Designing a minibinder against a palmitoyl-protein hydrolase

The target is a palmitoyl-protein hydrolase from the bean weevil Acanthoscelides obtectus, possibly only one domain of it. Its site consists of a helical face, several strands and the loops around them.

Target sequence: MAMEALHLVKQTGKACTGSVIFLHGSGDTGQGFLNWVKFLMGSDFGLPHINFYFPTAPLRPYTPLGGSTSNVWFDRYNITPDVPEHIQTLEAIGQEMKGLIGKVADSGVPLNRIVIGTTSTYST

Starting binder, 81 residues: SLYFRIDLYDFEGNLLLQLIIIFEVDDDGDVDVDVELFGPFDDDDFDFFDIDFDDFDFDPDQKDVIENFIRLALRILEANQ

The predicted pose of the binder on its target:
């Protein structure tokens, strides 16, 4: 499964020295998360030297939703911690992420200047 | 309680920041919002508004990214009173 649309927020200054790749939470999208951050931050979002990338996870059948499609980075057998990893979708998304990181590095940002952001929501 | 978590990692998978936003309904039915920060910081010296990055080997871009998300946390607190 390939990633969907990639949204970019460019550095606000002259040169990019670092990048952030943001992985939205299950069922969200890159555009959805970006819209939320911009709603909260307004013009304060963005940095002089950083490009922000907001990829969207592939639409894939999601087992915890009875097989309904959702934008998720990988499937899982259940949302509990005691289930095995869904290796097929984990391996697939790992390759897509290596590709994205490679493209960011090819744009001139060294690997050690790339930050990975993730989000999750849970209740107790 | 409802928890919303943002994690930041370097490219090697080392944790740079974990930001947890906690939504609770108090006894009066109002929503209370709290924020917890975790990372390589010393928890005893941690002040949410006065983080001293000099004790850590962050590069300047990592510092800027961390501060950007601390500002996000502050905006969430302000929006929820």
């Amino acid at each position: 499964m390939a990633m969907e649309a990639l949204h970019l927020v460019k550095q606000t200054g002259k040169a990019c020295t670092g990048s952030v790749i943001f992985l939205h939470g299950s069922g969200d999208t890159g555009q959805g998360f970006l819209n939320w951050v911009k709603f909260l931050m307004g013009s304060d979002f963005g940095l002089p030297h950083i490009n922000f990338y907001f990829p969207t996870a592939p639409l894939r059948p999601y087992t915890p939703l009875g097989g309904s499609t959702s934008n998720v980075w990988f499937d899982r057998y259940n949302i509990t911690p005691d289930v095995p990893e869904h290796i097929q979708t984990l391996e697939a998304i790992g390759q897509e992420m290596k590709g994205l990181i490679g493209k960011v590095a090819d744009s001139g940002v060294p690997l050690n200047r790339i930050v990975i952001g993730t989000t999750s929501t849970y209740s107790t | 309680s409802l928890y919303f978590r943002i994690d930041l990692y370097d490219f090697e998978g080392n944790l740079l920041l974990q930001l947890i936003i906690i939504f609770e309904v108090d006894d009066d039915g109002d929503v209370d919002v709290d924020v917890e920060l975790f990372g390589p910081f010393d928890d005893d010296d941690f002040d949410f508004f006065d983080i001293d990055f000099d004790d850590f080997d962050f590069d300047p871009d990592q510092k800027d990214v961390i501060e950007n998300f601390i500002r996000l946390a502050l905006r969430i607190l302000e929006a929820n009173q």

The binder's first strand pairs, backbone to backbone, with the target stretch from Ile114 to Thr124. Its helix lies across the target's Val20, Phe22, Trp36, Leu40, Met41 and Leu47. Every structure and binding effect described here is a computer prediction, with no measurement behind it. Replacements are always in the binder, and each design is compared with the incumbent, the best so far, which at first is the starting binder.

Problem. What does S1Q+F4M+F11L+R75A do to the starting binder?

Solution. The set is predicted to be neutral and is not kept. The binder's Met4 reaches the target's Phe33, Trp36 and Thr121 as well as Thr119, and Gln1 keeps its backbone hydrogen bond. However, Leu11 lacks the old backbone bond to target Ile114, and Ala75 cannot form the salt bridge to target Asp44. Gains and losses may cancel.

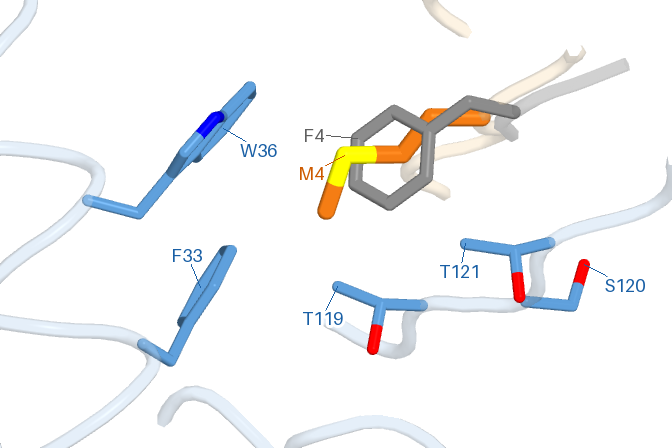
F4M, with the old side chain gray, the new one orange, and target Phe33, Trp36, Thr119 and Thr121 blue. Only one of the repeated predictions is pictured each time, with dashes for its possible hydrogen bonds; the description keeps to bonds found in a majority of the models.

Problem. How does I76M fare on its own?

Solution. By the model, binding is about as likely as before, so the incumbent stays. Methionine rests on the target's Trp36 and Leu40 just as isoleucine does, suggesting that this patch accepts either hydrophobic shape.

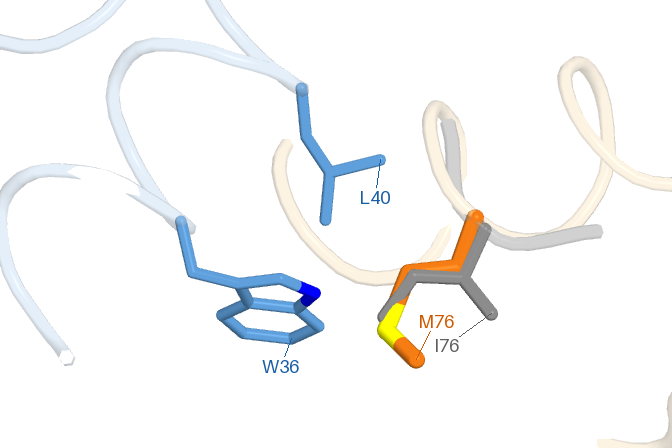
I76M beside target Trp36 and Leu40.

Problem. What follows from L16D, in the binder's second strand?

Solution. It is predicted to be strongly deleterious. The incumbent's Leu16 lies against target Val115, whereas the new design cannot be placed on the target with confidence. A carboxylate is costly to bury against a nonpolar side chain, which probably explains the loss.

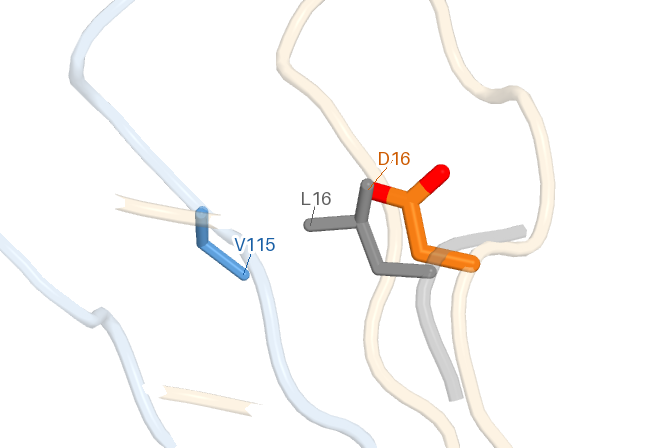
L16D with target Val115.

Problem. How does the model judge D10L+F69R?

Solution. This design is much less likely to bind, by the model, and has no reliable docked position. The binder's Asp10 only grazes target Ile114, while Phe69 sits on target Phe22. Putting a charge into that aromatic contact is the likelier cause, though the two replacements are not separated.

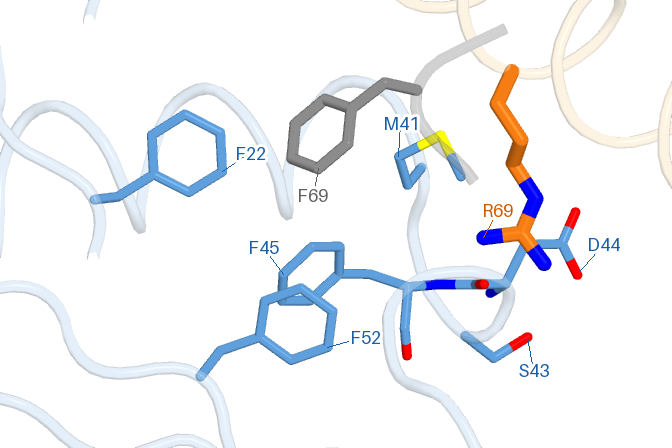
F69R, laid onto the earlier design's pose, with target Phe22, Met41, Phe45 and Phe52.

Problem. What is the effect of D7T+L16W+D64H+R75Y?

Solution. The predicted effect is deleterious, and the binder's placement becomes uncertain. Tyr75 cannot reproduce the salt bridge to target Asp44, but an earlier neutral design also lacks it. Bulky Trp16 may fit poorly against target Val115, although any of the four could contribute.

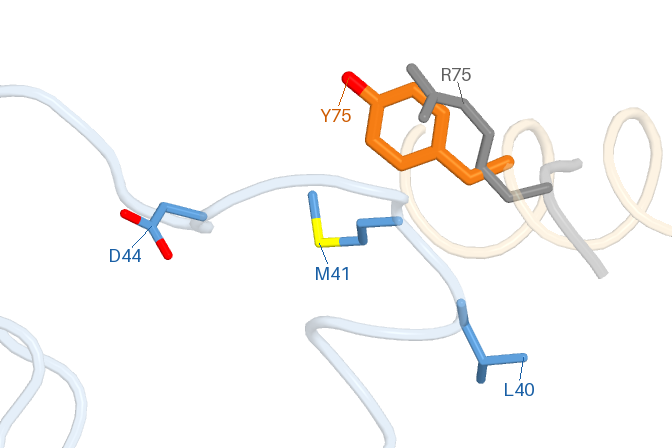
R75Y near target Leu40, Met41 and Asp44.

Problem. Where does Y3T+F11L+D59E+R71M stand against the incumbent?

Solution. It is predicted to be neutral and is set aside. The binder shifts, bringing its Phe23 onto the target's Trp36 and Leu40. Thr3 keeps the backbone bond to target Tyr122, and Leu11 again trades a backbone bond for wider hydrophobic packing. Glu59 and Met71 make no lasting contact, but their predecessors make little.

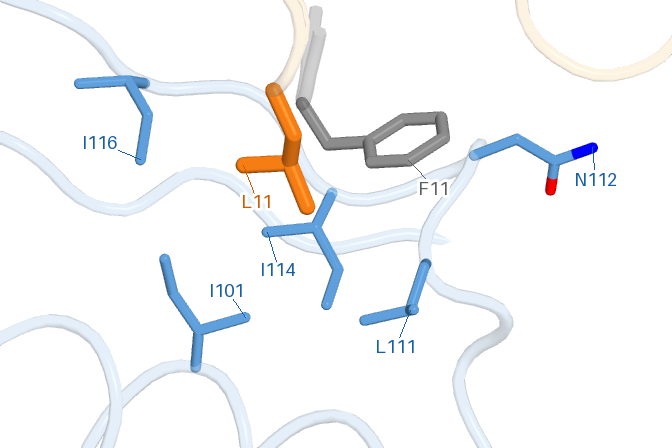
F11L among target Ile101, Leu111, Asn112, Ile114 and Ile116.

Problem. What happens with L2M+I6A+D59W+R71E?

Solution. The model finds no real change, and the incumbent stands. The binder's Trp59 settles on the target's Gly18, Ile50 and Arg113, and Glu71 on target Met41. Meanwhile Met2 loses the packing on target Thr121, and little Ala6 no longer reaches target Phe22. New packing plausibly offsets the lost packing.

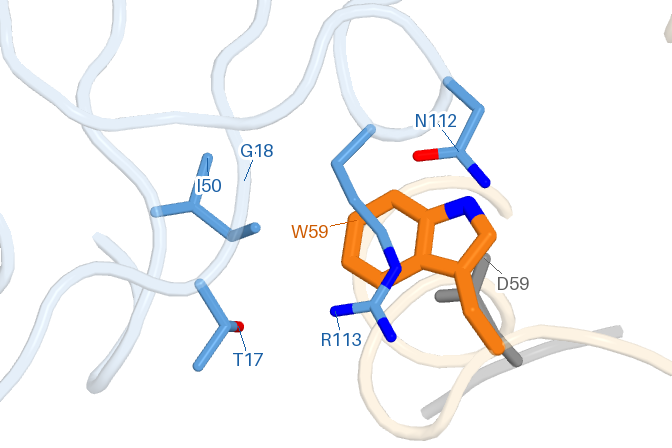
D59W with target Gly18, Ile50 and Arg113.

Problem. What does F69A+I76M do?

Solution. The pair is predicted to be deleterious. Neither new side chain holds a steady contact with the target. Since I76M alone is neutral, suspicion falls on F69A: without the ring against target Phe22, the binder's helix may sit less securely.

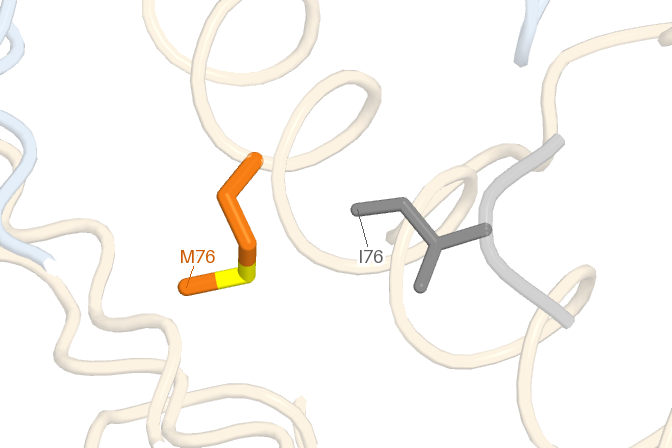
I76M, with the old binder laid onto the new pose and no target residue close enough to be drawn.

Problem. How does R5T+D10E+E36I+D61V compare?

Solution. It is predicted to be beneficial and becomes the incumbent. The binder's Thr5 keeps the backbone bond to target Ser120 and adds another hydrogen bond to it. Val61 gives up a hydrogen bond to target Thr17 and a salt bridge to target Arg113, packing instead on Gly18 and Arg113, while the binder's Val65 gains target Val115. Glu10 and Ile36 contribute little direct contact. Threonine also suits strands, but no single replacement can be credited.

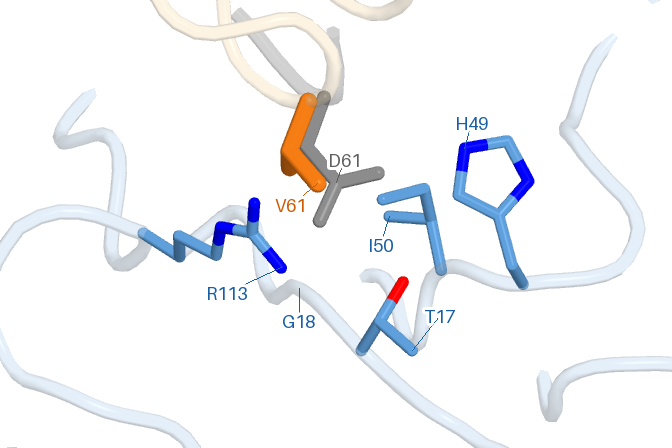
D61V with target Thr17, Gly18, Ile50 and Arg113.

Problem. What does L16T+V61D+D64S+N68L do to this incumbent?

Solution. Binding is far less likely, by the model. The binder's Leu68 reaches the target's Phe45, Leu47 and Phe52, Ser64 meets Leu47, and Asp61 hydrogen-bonds to Thr17 and His49. Yet the binder moves, its Thr16 leaves target Val115, and its first strand loses backbone bonds to target Tyr122 and Thr124. These losses appear to outweigh the new helix contacts.

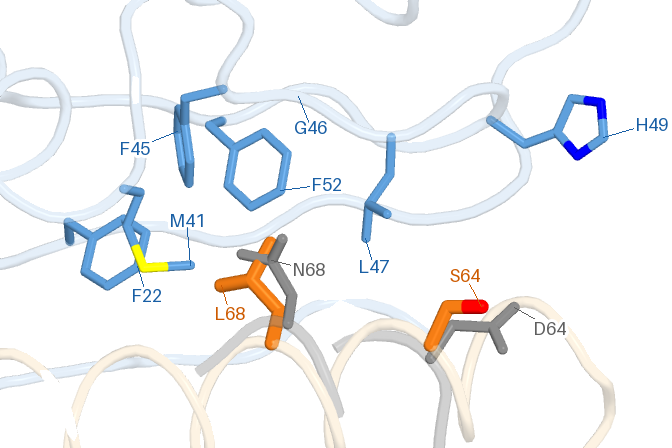
N68L and D64S near target Phe45, Leu47, His49 and Phe52.

Problem. What is the outcome of Y3F+L16V?

Solution. The model predicts a strongly deleterious effect and finds no trustworthy arrangement for the complex. At binder position 3, phenylalanine removes only a hydroxyl, and threonine is tolerated in an earlier design. L16V is therefore the stronger suspect. Valine is nonpolar but shorter than leucine, so the contact with target Val115, or the binder's own fold, may need leucine's particular shape.

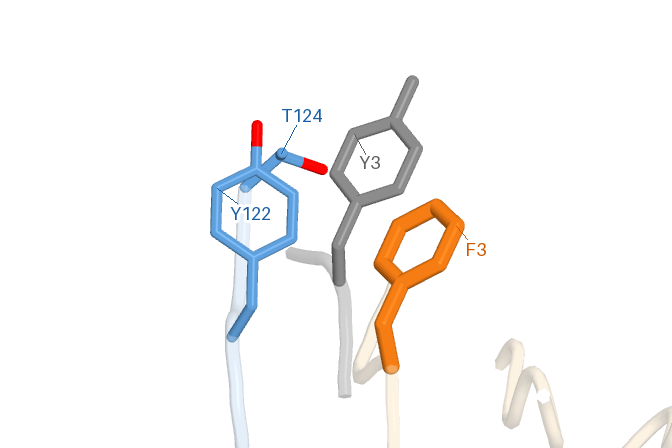
Y3F beside target Tyr122 and Thr124.

Problem. How does L2H+V65L fare?

Solution. This design is much less likely to bind, by the model, and cannot be docked with confidence. In the incumbent, Leu2 rests on target Thr121, and Val65 fits against target Val20 and Val115. A longer leucine might crowd that spot, or polar histidine might disturb the strand's end; the result cannot distinguish them.

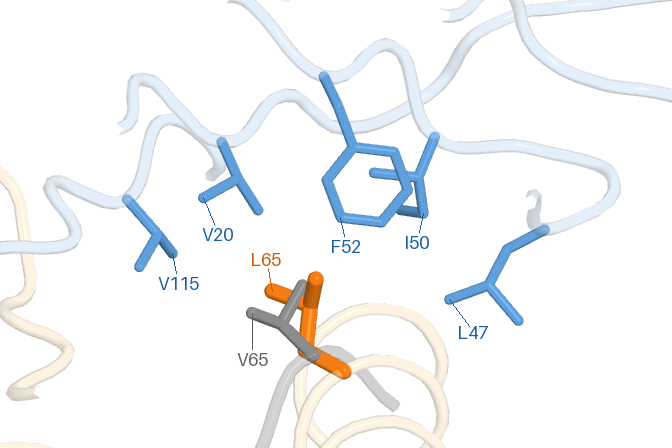
V65L among target Val20, Leu47, Ile50, Phe52 and Val115.

Problem. What does N68W do by itself?

Solution. It is predicted to be beneficial, and this design takes over as incumbent. The binder's Asn68 packs only on target Leu47. Tryptophan spreads across the target's Val37, Met41, Phe45, Leu47 and Phe52 and hydrogen-bonds to the Phe45 backbone. A broad ring with its own donor seems well matched to this hydrophobic pocket. The gain comes even though the binder's Ile6 leaves target Phe22 and its Phe11 loses the backbone bond to target Ile114.

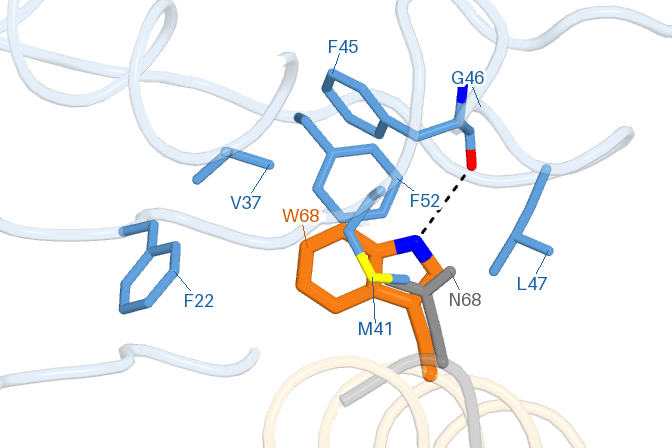
N68W with target Val37, Met41, Phe45, Leu47 and Phe52.

Problem. What comes of Y3D+F11E?

Solution. The model rates this design as more likely to bind, so both replacements are carried forward. The binder's first strand slides two residues along its partner: Ser1 now pairs with target Tyr122, Asp3 with Ser120 and Thr5 with Thr118. The binder's Phe4 gains target Phe22, while Glu11 retains packing on target Asn112 but not Leu111. Removing two aromatic side chains may free the strand to adopt a better register, though neither replacement is tested alone.

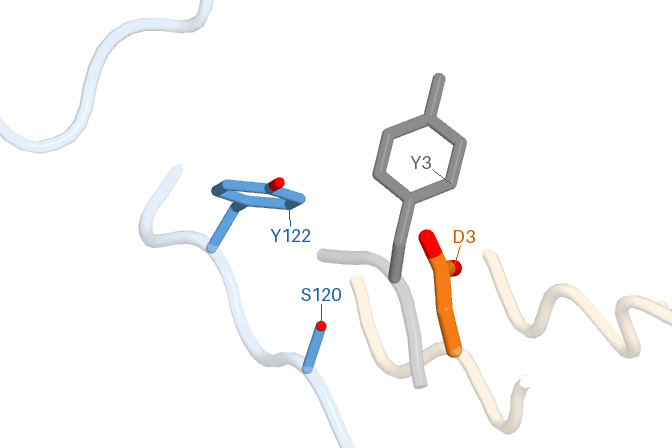
Y3D, with the old binder laid onto the new pose, near target Ser120 and Tyr122.

Problem. What is the effect of L2F+F4M?

Solution. The predicted effect is neutral, and neither is kept. The binder's Phe2 gains packing on the target's Trp36 and Thr119, while Met4 only brushes Phe22 and Thr119, which Phe4 covers along with Trp36. One aromatic ring seems to compensate partly for the other.

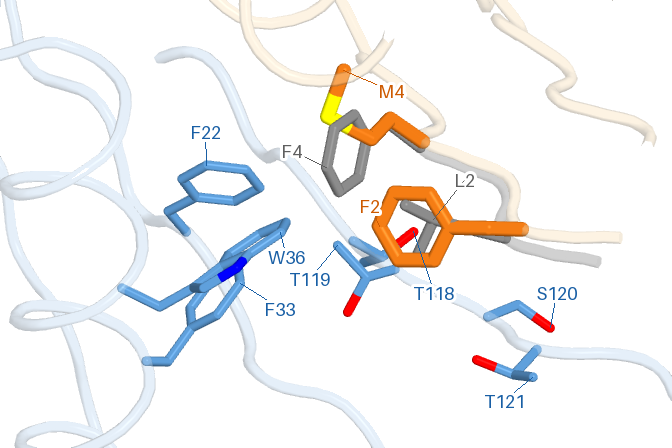
F4M and L2F with target Phe22, Phe33, Trp36 and Thr119.

Problem. How does the model rate L2S+F69N?

Solution. It predicts a heavily deleterious change, with no dependable placement of the binder. The incumbent's Leu2 hardly meets the target, whereas Phe69 covers target Val20 and Phe22. A small polar amide probably cannot replace that ring, in keeping with the arginine and alanine designs, though Ser2 may share the blame.

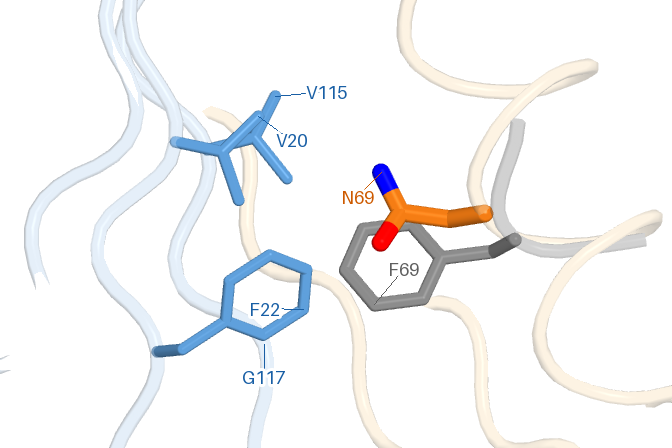
F69N with target Val20, Phe22, Val115 and Gly117.

Problem. What does Y9F+E10D do?

Solution. Binding is neither more nor less likely, by the model, and the incumbent remains. The binder's Phe9 lies on target Ile116 as tyrosine does, so the hydroxyl seems dispensable. Either acid at position 10 merely skims the target's Leu111 and Asn112.

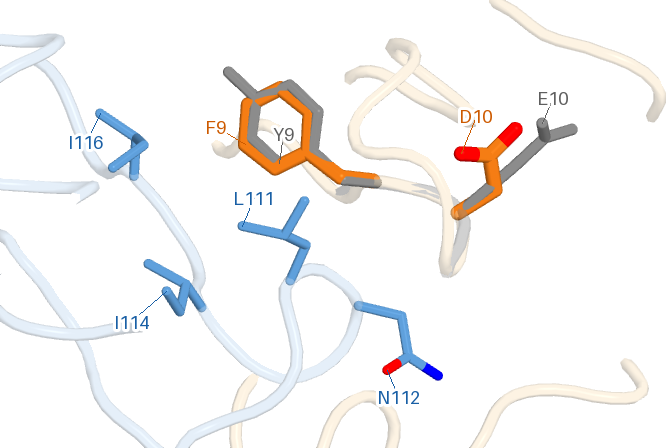
Y9F and E10D near target Leu111, Asn112 and Ile116.

Problem. What happens with Y9P+E10N+E12L+L72Q?

Solution. The set is predicted to be strongly deleterious, and the model cannot settle on a complex. Proline removes the binder's ring from target Ile116 and is poorly suited to a strand. Gln72 puts a polar amide where leucine meets the target's Phe22, Val37, Leu40 and Met41. Either could be responsible, while positions 10 and 12 have little target contact to lose.

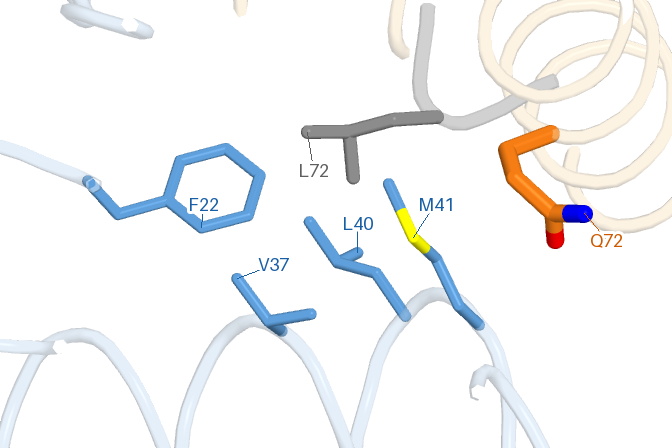
L72Q among target Phe22, Val37, Leu40 and Met41.

The best design overall carries R5T+D10E+E36I+D61V, then N68W, then Y3D+F11E. It is far more likely to bind than the starting binder, by the model, and its interface is predicted with confidence.

Final binder: SLDFTIDLYEEEGNLLLQLIIIFEVDDDGDVDVDVILFGPFDDDDFDFFDIDFDDFDFDPVQKDVIEWFIRLALRILEANQ

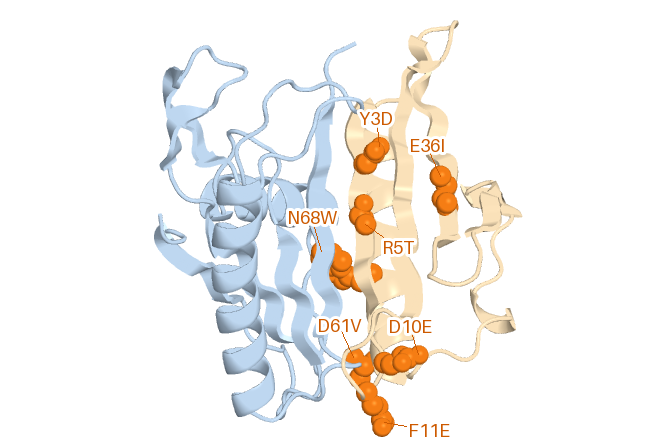
The whole final complex, with the target pale blue, the binder pale orange, and side chains that differ from the start as orange spheres.

For this target, the predictions favor a paired strand beside a hydrophobic helix face. Binder positions 1, 3, 5 and 7 make backbone bonds to the target's Tyr122, Ser120, Thr118 and Ile116, with small or polar side chains in the best design. The strand adds nonpolar packing through Phe4, Leu8 and a ring at position 9. On the helix, the predictions favor tryptophan at 68, the one isolated gain, along with valine at 65, phenylalanine at 69, leucine at 72, and isoleucine or methionine at 76. At the rim, the binder's Asp59 and Arg75 form salt bridges with the target's Arg113 and Asp44, although earlier designs tolerate replacing them.

The predictions also favor keeping the binder's Leu16, since every design that changes it fares worse, even though it is not among the final design's main contacts. They argue against small or polar side chains at 69 and, less certainly because other replacements accompany them, against glutamine at 72, leucine at 65 and proline at 9.